User: The target is a translation elongation factor-like protein from Candidatus Niyogibacteria.

Target sequence: MAKDKPLGKVSHYFDKAMVAVIKLDGGLKVGDEVKFVKGEEEFSQTIDSMQIEHESIKSAKKGQETAVKVNQPAREGTLVYKA

Starting antibody Fv, numbered sequentially along each chain: VH: EVKLVESGEGLVKPGGSLKLSCAASGFTFDLYGMSWVRQTPEKRLDWVAYIKSDGSKKYYADTVKGRFTISRDNARNTLYLQMSSLKSEDTAMYYCTRGGQASWLYGLQVWGTGTTVTVSS VL: DIVMTQSQKFMSTSVGDRVSVTCKASQNVGLYLAWYQQKSGQSPKVVIYSADYRYSGVPDRFTGSGSGTDFTLTISNVQSEDLAEYFCHQLYNGRGTFGGGTKLEIK

Predicted complex (target, then binder):
Amino acid sequence: MAKDKPLGKVSHYFDKAMVAVIKLDGGLKVGDEVKFVKGEEEFSQTIDSMQIEHESIKSAKKGQETAVKVNQPAREGTLVYKA
Amino acid sequence: EVKLVESGEGLVKPGGSLKLSCAASGFTFDLYGMSWVRQTPEKRLDWVAYIKSDGSKKYYADTVKGRFTISRDNARNTLYLQMSSLKSEDTAMYYCTRGGQASWLYGLQVWGTGTTVTVSS
Amino acid sequence: DIVMTQSQKFMSTSVGDRVSVTCKASQNVGLYLAWYQQKSGQSPKVVIYSADYRYSGVPDRFTGSGSGTDFTLTISNVQSEDLAEYFCHQLYNGRGTFGGGTKLEIK
Repeated sequence: MAKDKPLGKVSHYFDKAMVAVIKLDGGLKVGDEVKFVKGEEEFSQTIDSMQIEHESIKSAKKGQETAVKVNQPAREGTLVYKA
Repeated sequence: EVKLVESGEGLVKPGGSLKLSCAASGFTFDLYGMSWVRQTPEKRLDWVAYIKSDGSKKYYADTVKGRFTISRDNARNTLYLQMSSLKSEDTAMYYCTRGGQASWLYGLQVWGTGTTVTVSS
Repeated sequence: DIVMTQSQKFMSTSVGDRVSVTCKASQNVGLYLAWYQQKSGQSPKVVIYSADYRYSGVPDRFTGSGSGTDFTLTISNVQSEDLAEYFCHQLYNGRGTFGGGTKLEIK
């Protein structure tokens, strides 16, 4: 298992919209590169946008849930790491 | 346990005022926007008002704008609805509700038990 | 405001049947549509969100479908405990409006 602490965990994935809701355990900013990991599946992407309460935000912090557009499926339980 | 409990029920005359409260527990209140939704005697559900998690923006149904004020006290985990210039059509069961914090895609997942407002001469 | 129309006010069915409750929006609401179940004497509770996602604990006989303006809640293998009123709700904008409700009666 990776020694790094996850930045957050996907609490819900809307597959038709390709939107992952991430419960954060650390800070996240637009422009950050992150890695989504579930089991043996993983992918990386840049965070191009984040939303809270249906509004775009530039940064989010520990304890918040943010909606993020993802390039590949990021189903519930997927861990998120800072790349 | 996530819970919302409304209070402030009352019978008021037209033109009167009433303040409703909603006590929240079991979740981090200041991370969520909150809504009031009412159900008329005919069982119709009407959205009433919404307030952002930090209180920075408030939205009202046209039928209550200028008469009702939504507010919140994040230190006390309490949502409020101040109602004034009450009309008979405001008679309803008033629910405190919460959706998801990140997206409106979740619907209103938490509903309170409701409190009754009756406006009658 | 966006008008949500549930054309059937009442529907009657039997245990084991399939029933479909429809909801039509006056404009495109995308996938921002939820369905609520309300049993007598209780608060509404969400059963479907984002058009076709089942809320936790909702039986898989409840299925949501549709997008844009036309939405359907389908209950297969209807059970006696499904006696309730069902409401659709658009969340496309901050002025979320509800359908007028459809009361399902079970024989």

All structures and binding effects here are computed predictions rather than measurements.

The first mutant is light-chain Y49->V. This framework tyrosine hydrogen-bonds to target H12 and packs against H12 and F14. What happens?

Expert: It is predicted to bind much more weakly, and no reliable pose emerges. Valine is short and has no hydroxyl, so it probably can neither cover those two rings nor supply the hydrogen bond.

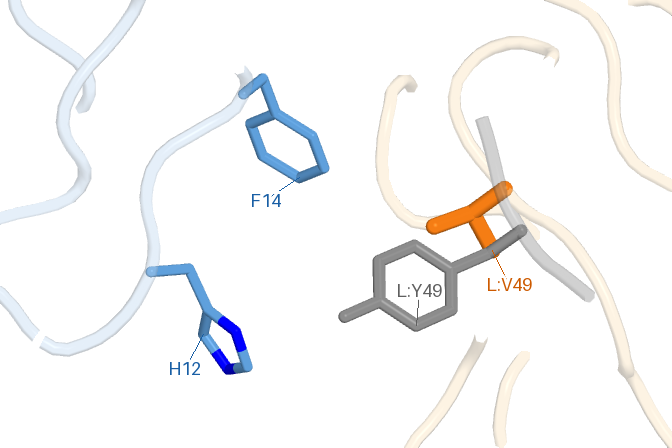
Light-chain Y49->V beside target H12 and F14, with the old side chain gray, the new one orange and target residues blue. The close-ups each come from a single predicted structure, whose polar contacts are dashed; a bond that most other predictions lack is treated as absent in the text.

User: What about light-chain Y53->R in CDR-L2? The tyrosine lies against target H12 and F14 and hydrogen-bonds to D15, including its backbone.

Expert: Predicted binding is weaker, with the binding geometry left uncertain. Arginine could in principle pair with target D15, but that apparently does not make up for losing an aromatic ring.

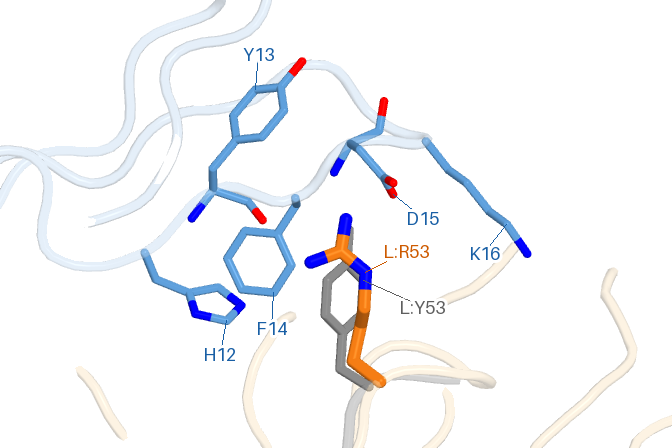
Light-chain Y53->R, overlaid on the earlier design's pose, with target H12, Y13, F14, D15 and K16.

User: Next is heavy-chain Y50->H + light-chain Y49->T. The first tyrosine, in CDR-H2, hydrogen-bonds to target E53, and the second is the one on H12 and F14.

Expert: The pair is expected to hurt, and the complex cannot be modelled with confidence. Threonine may share valine's short reach, though the two edits cannot be judged separately.

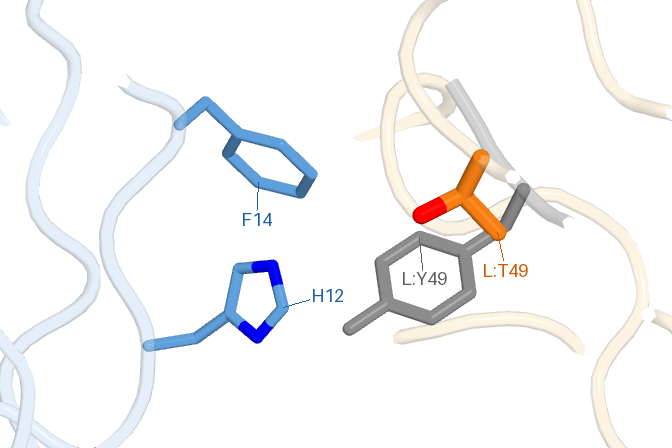
Light-chain Y49->T with target H12 and F14.

User: And heavy-chain Y106->H + light-chain Y49->H? Both tyrosines contact target H12 and F14, and Y106, in CDR-H3, also reaches V21.

Expert: Predicted binding is far weaker, without a dependable pose. Histidine keeps a ring, but a smaller and more polar one, so two such replacements probably leave this patch poorly covered.

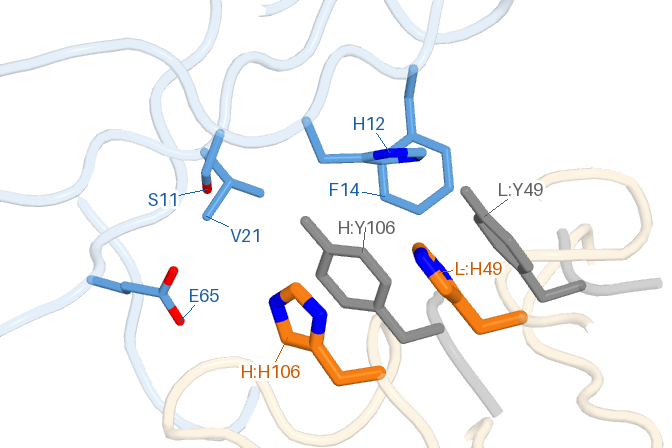
Heavy-chain Y106->H + light-chain Y49->H with target S11, H12, F14, V21 and E65.

User: How does light-chain L31->M fare? This CDR-L1 leucine rests against target K16.

Expert: Predicted binding is essentially unchanged, so the starting design remains the running best. Methionine only grazes target K16 and A17, which suggests that the exact shape of a hydrophobic side chain matters little here.

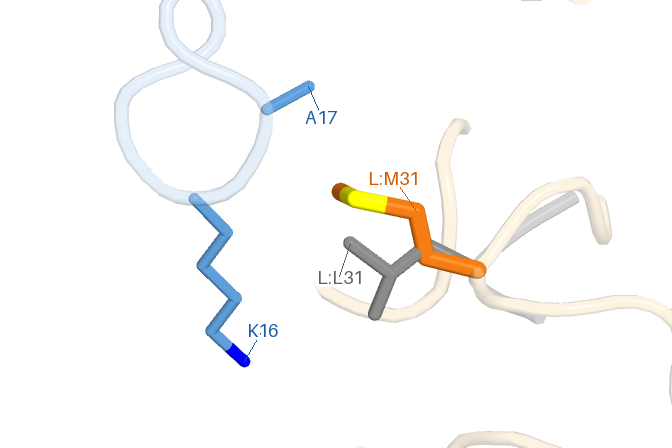
Light-chain L31->M with target K16 and A17.

User: What does light-chain Y53->K do, replacing the tyrosine that contacts target H12, F14 and D15?

Expert: This mutant is predicted to bind much more weakly, and its placement is unresolved. As with arginine, a flexible cation seems a poor substitute for a flat ring, and nearby target K16 may repel it.

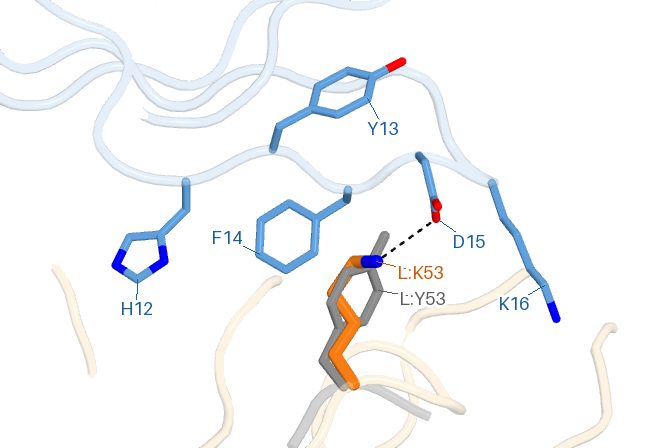
Light-chain Y53->K with target H12, Y13, F14, D15 and K16.

User: Consider heavy-chain K52->H + light-chain D52->Q. The lysine packs against target E53 and E55 and forms a salt bridge with E55, while the aspartate forms one with target K16.

Expert: Together they are expected to hurt. There is no trustworthy pose to inspect, but glutamine is neutral and histidine mostly so, making the loss of both salt bridges a plausible cause. Either edit could account for most of it.

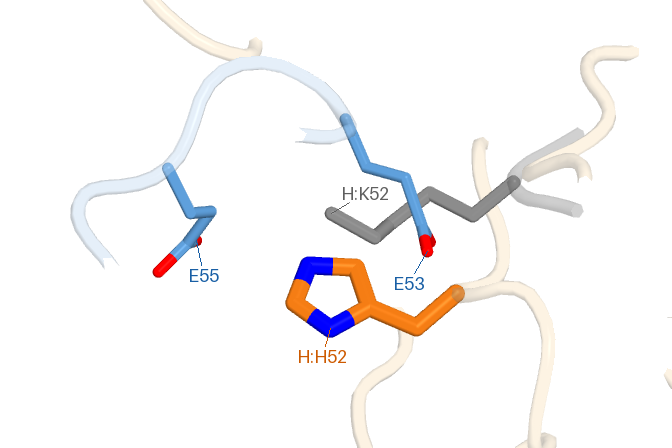
Heavy-chain K52->H with target E53 and E55.

User: Heavy-chain G33, in CDR-H1, only brushes target E53. What comes of G33->R?

Expert: Predicted binding is weaker, and no clear binding mode is found. Although arginine complements glutamate in charge, there may be too little room for it here.

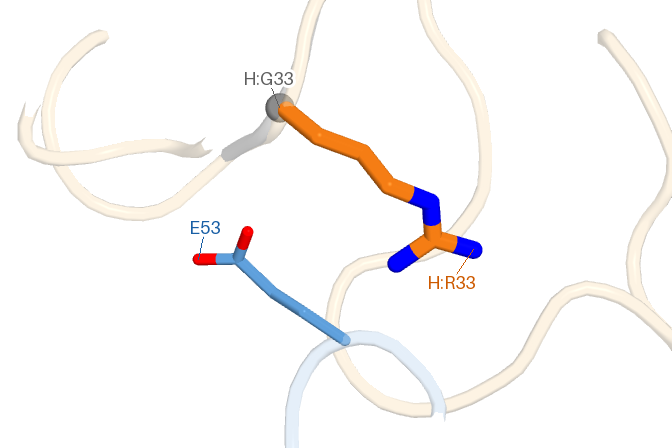
Heavy-chain G33->R with target E53.

User: What about light-chain Y53->F? Again, the tyrosine packs against target H12 and F14 and hydrogen-bonds to D15.

Expert: This one is predicted to bind more tightly and becomes the running best. Phenylalanine keeps the packing on H12 and F14 but gives up the bonds to D15, and heavy-chain K52 no longer packs against target E53. Taken with arginine and lysine, this suggests that the ring is what counts. The contacts do not explain why dropping the hydroxyl helps.

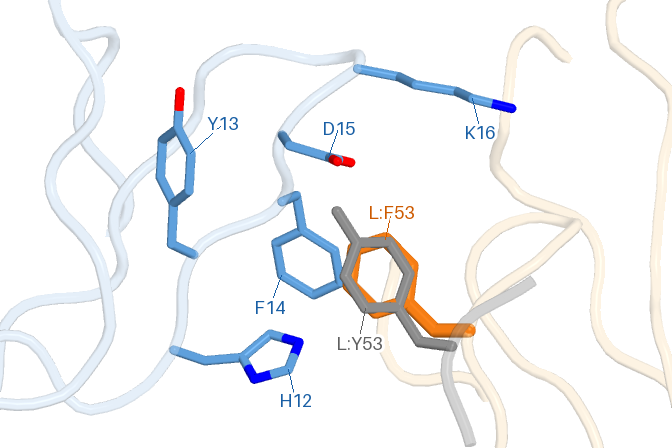
Light-chain Y53->F with target H12, Y13, F14, D15 and K16.

User: On that background comes heavy-chain S103->T. The serine, in CDR-H3, makes only a glancing contact with target A67.

Expert: Predicted binding is much stronger, and the edit joins the running best. Threonine packs against target F14, and heavy-chain K52 regains its packing on target E53. The extra methyl group probably fills a small gap beside F14, and the branched side chain may also steady the loop.

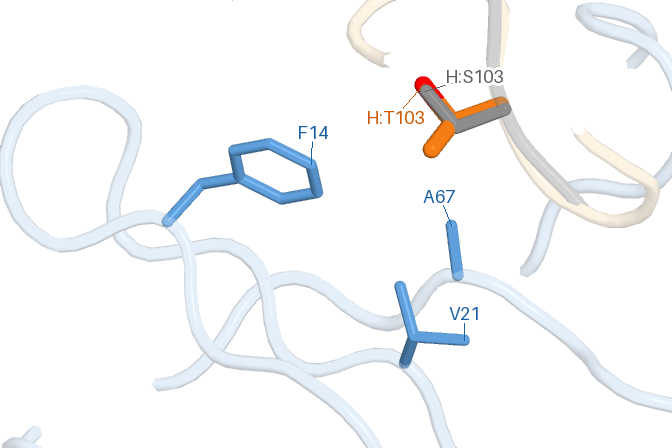
Heavy-chain S103->T with target F14, V21 and A67.

User: Next is heavy-chain K52->R + light-chain L31->D. The lysine contacts target E53 and bridges to E55, and the leucine now lies against target K16 and A17.

Expert: The combination is expected to hurt badly. Arginine keeps the lysine's contacts and adds a hydrogen bond to the backbone of target E53. Aspartate forms a salt bridge with target K16 but loses A17. These contacts do not readily explain the drop. One possibility is that shielding the aspartate from water costs more than its bridge returns, but neither edit is isolated.

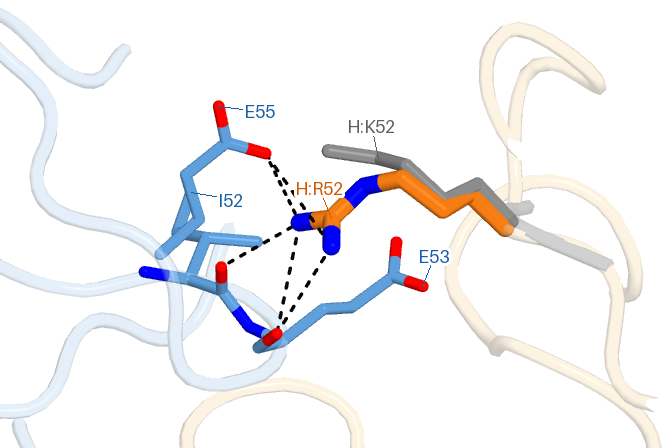
Heavy-chain K52->R with target I52, E53 and E55.

User: What about heavy-chain G33->Y, at the glycine that just reaches target E53?

Expert: It is predicted to bind more weakly. Tyrosine does pack against E53, but heavy-chain Q101 loses its hydrogen bond to the backbone of target E65, and light-chain Y92 loses its backbone bond to target H54. The added bulk seems to shift the surrounding interface.

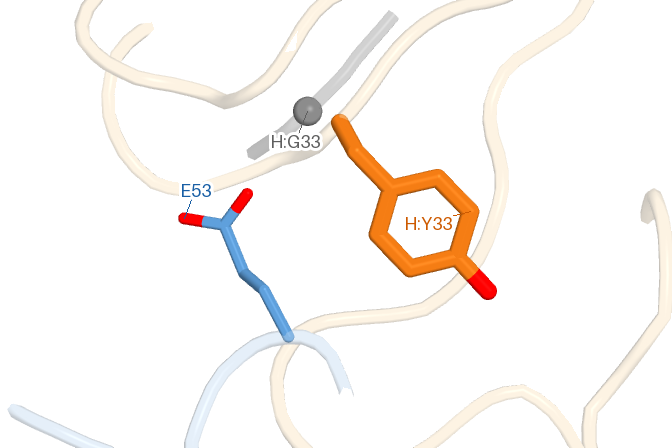
Heavy-chain G33->Y with target E53.

User: And heavy-chain Y50->L + K52->R? The tyrosine hydrogen-bonds to target E53, while the lysine packs against E53 and E55 and pairs with the charge of E55.

Expert: Predicted binding is stronger, so both edits enter the running best. Leucine has no consistent contact with the target. Arginine retains the packing and salt bridge and hydrogen-bonds to the backbones of target I52 and E53. The smaller leucine may let arginine's several hydrogen-bond donors settle against this loop, though the gain belongs to the pair. It also casts more suspicion on light-chain L31->D in the earlier arginine mutant.

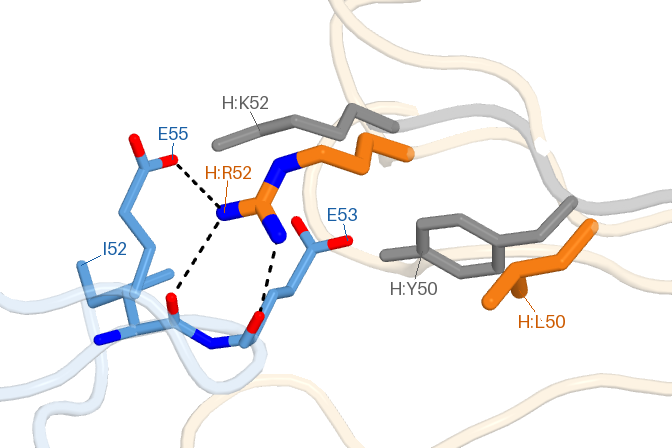
Heavy-chain Y50->L + K52->R with target I52, E53 and E55.

User: Heavy-chain T103 packs against target F14. What does T103->S do in this setting?

Expert: Going back to serine is expected to hurt. It leaves F14 and only skims target E53 and A67, supporting the idea that threonine's methyl group provides useful packing.

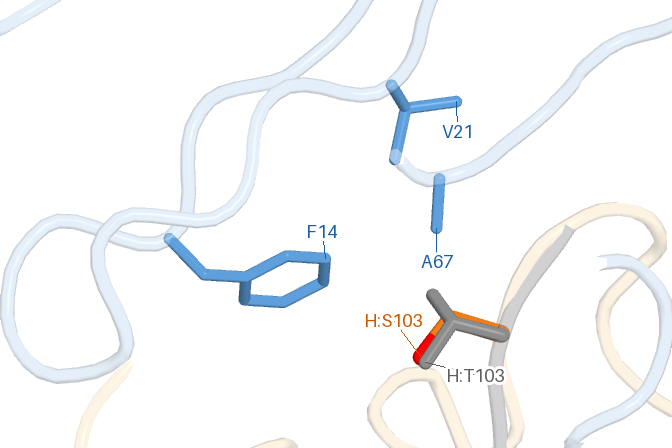
Heavy-chain T103->S with target F14, V21 and A67.

User: How about heavy-chain G33->M, again at the glycine lightly touching target E53?

Expert: Predicted binding is weaker. Methionine makes hardly any contact with E53, while heavy-chain R52 gains a salt bridge to that residue and loses its bond to the backbone of target I52. Charged, aromatic and flexible hydrophobic replacements have all fared worse than glycine, which points to limited space or a backbone shape that needs glycine.

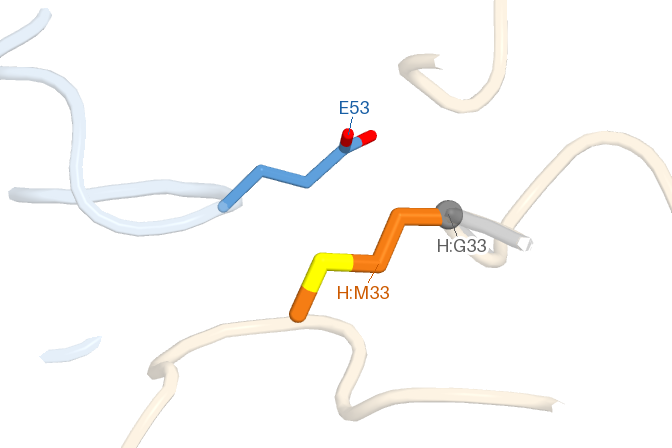
Heavy-chain G33->M with target E53.

User: Next is heavy-chain S53->H + W104->S. The CDR-H2 serine hydrogen-bonds to target E53 through both backbone and side chain, and the CDR-H3 tryptophan lies against target E53 and H54.

Expert: This mutant is predicted to bind more weakly. Histidine preserves the hydrogen bonds and adds packing on E53, but the new serine scarcely reaches H54. Heavy-chain R52 again trades its bond to target I52 for a salt bridge with E53, and heavy-chain A102 comes away from target V21. Losing tryptophan's broad surface is a likely cause, although histidine may contribute.

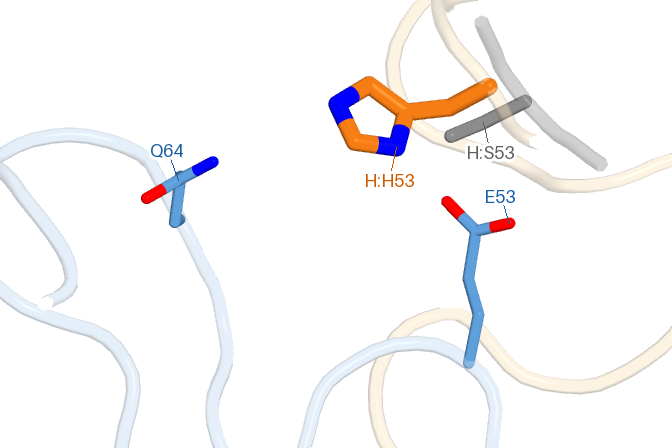
Heavy-chain S53->H with target E53 and Q64.

User: What happens with heavy-chain L105->W? This CDR-H3 leucine sits against target F14.

Expert: Predicted binding is far weaker. Tryptophan reaches target F14, A17, V19 and H54, and heavy-chain A102 and T103 gain hydrogen bonds to H54. However, heavy-chain W104 loses its packing on target E53, light-chain L31 leaves target A17, and light-chain Y92 loses its bond to H54. The large ring probably makes its new contacts by forcing a less favorable fit.

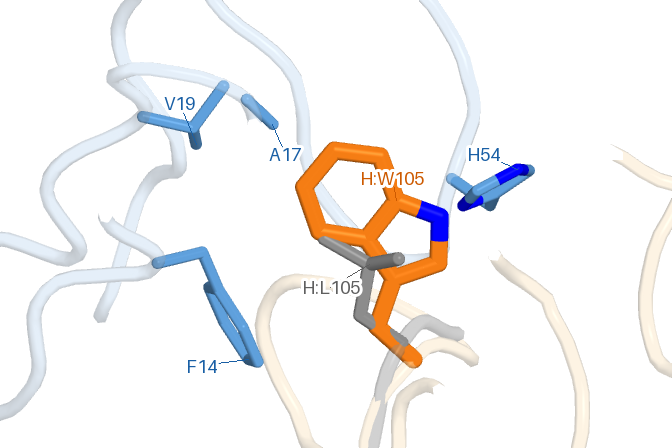
Heavy-chain L105->W with target F14, A17, V19 and H54.

User: And light-chain S50->E? This CDR-L2 serine also packs against target F14.

Expert: It is expected to hurt a great deal. Glutamate still touches F14 and hydrogen-bonds to the backbone of target A17, but its negative charge sits close to target D15. Light-chain F53 loses its packing on F14, and heavy-chain R52 loses its bond to target I52. Repulsion and crowding are both plausible causes.

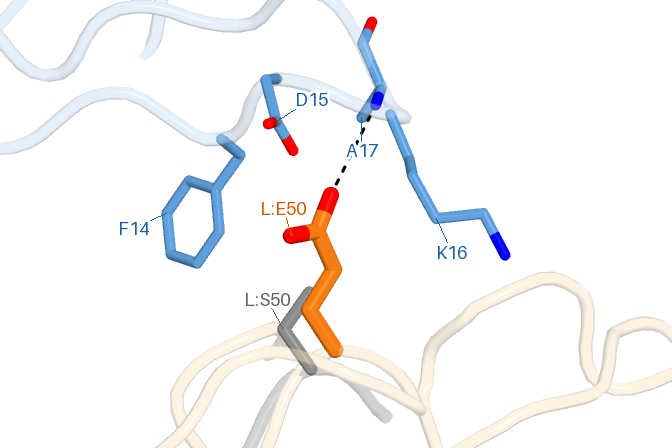
Light-chain S50->E with target F14, D15, K16 and A17.

User: Which design is best overall?

Expert: It carries light-chain Y53->F and heavy-chain Y50->L + K52->R + S103->T. It is predicted to bind much more tightly than the starting design, with a confidently modelled interface.

Final sequence: VH: EVKLVESGEGLVKPGGSLKLSCAASGFTFDLYGMSWVRQTPEKRLDWVALIRSDGSKKYYADTVKGRFTISRDNARNTLYLQMSSLKSEDTAMYYCTRGGQATWLYGLQVWGTGTTVTVSS VL: DIVMTQSQKFMSTSVGDRVSVTCKASQNVGLYLAWYQQKSGQSPKVVIYSADFRYSGVPDRFTGSGSGTDFTLTISNVQSEDLAEYFCHQLYNGRGTFGGGTKLEIK

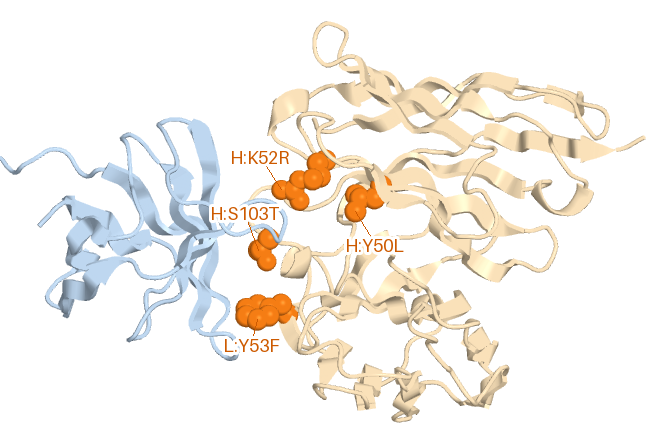
The whole final complex, with the target pale blue, the binder pale orange and side chains that differ from the start shown as orange spheres.

User: What does this target want from a binder?

Expert: The predictions favor close, largely aromatic packing over the strand residues H12, F14 and V21 of the target. Light-chain Y49 and F53 and heavy-chain Y106 supply the rings, with no need for a hydroxyl at light-chain 53. Around target F14, they favor modest side chains: threonine at heavy-chain 103, leucine at heavy-chain 105 and serine at light-chain 50.

The target loop from I52 to E55 suits hydrogen-bond donors and a positive charge. Heavy-chain R52, favored together with L50, bonds to its backbone and pairs with E55. Heavy-chain S53, Q101 and A102 hydrogen-bond to target E53, and W104 covers E53 and H54. At target K16, the modelled interface keeps a salt bridge from light-chain D52 and a hydrophobic neighbor at light-chain 31.

The predictions argue against replacing the rings with short or cationic side chains, adding bulk at heavy-chain 33 or 105, and placing an acid near target D15. They favor edits that preserve the surrounding fit, since several mutants gain contacts yet have weaker predicted binding.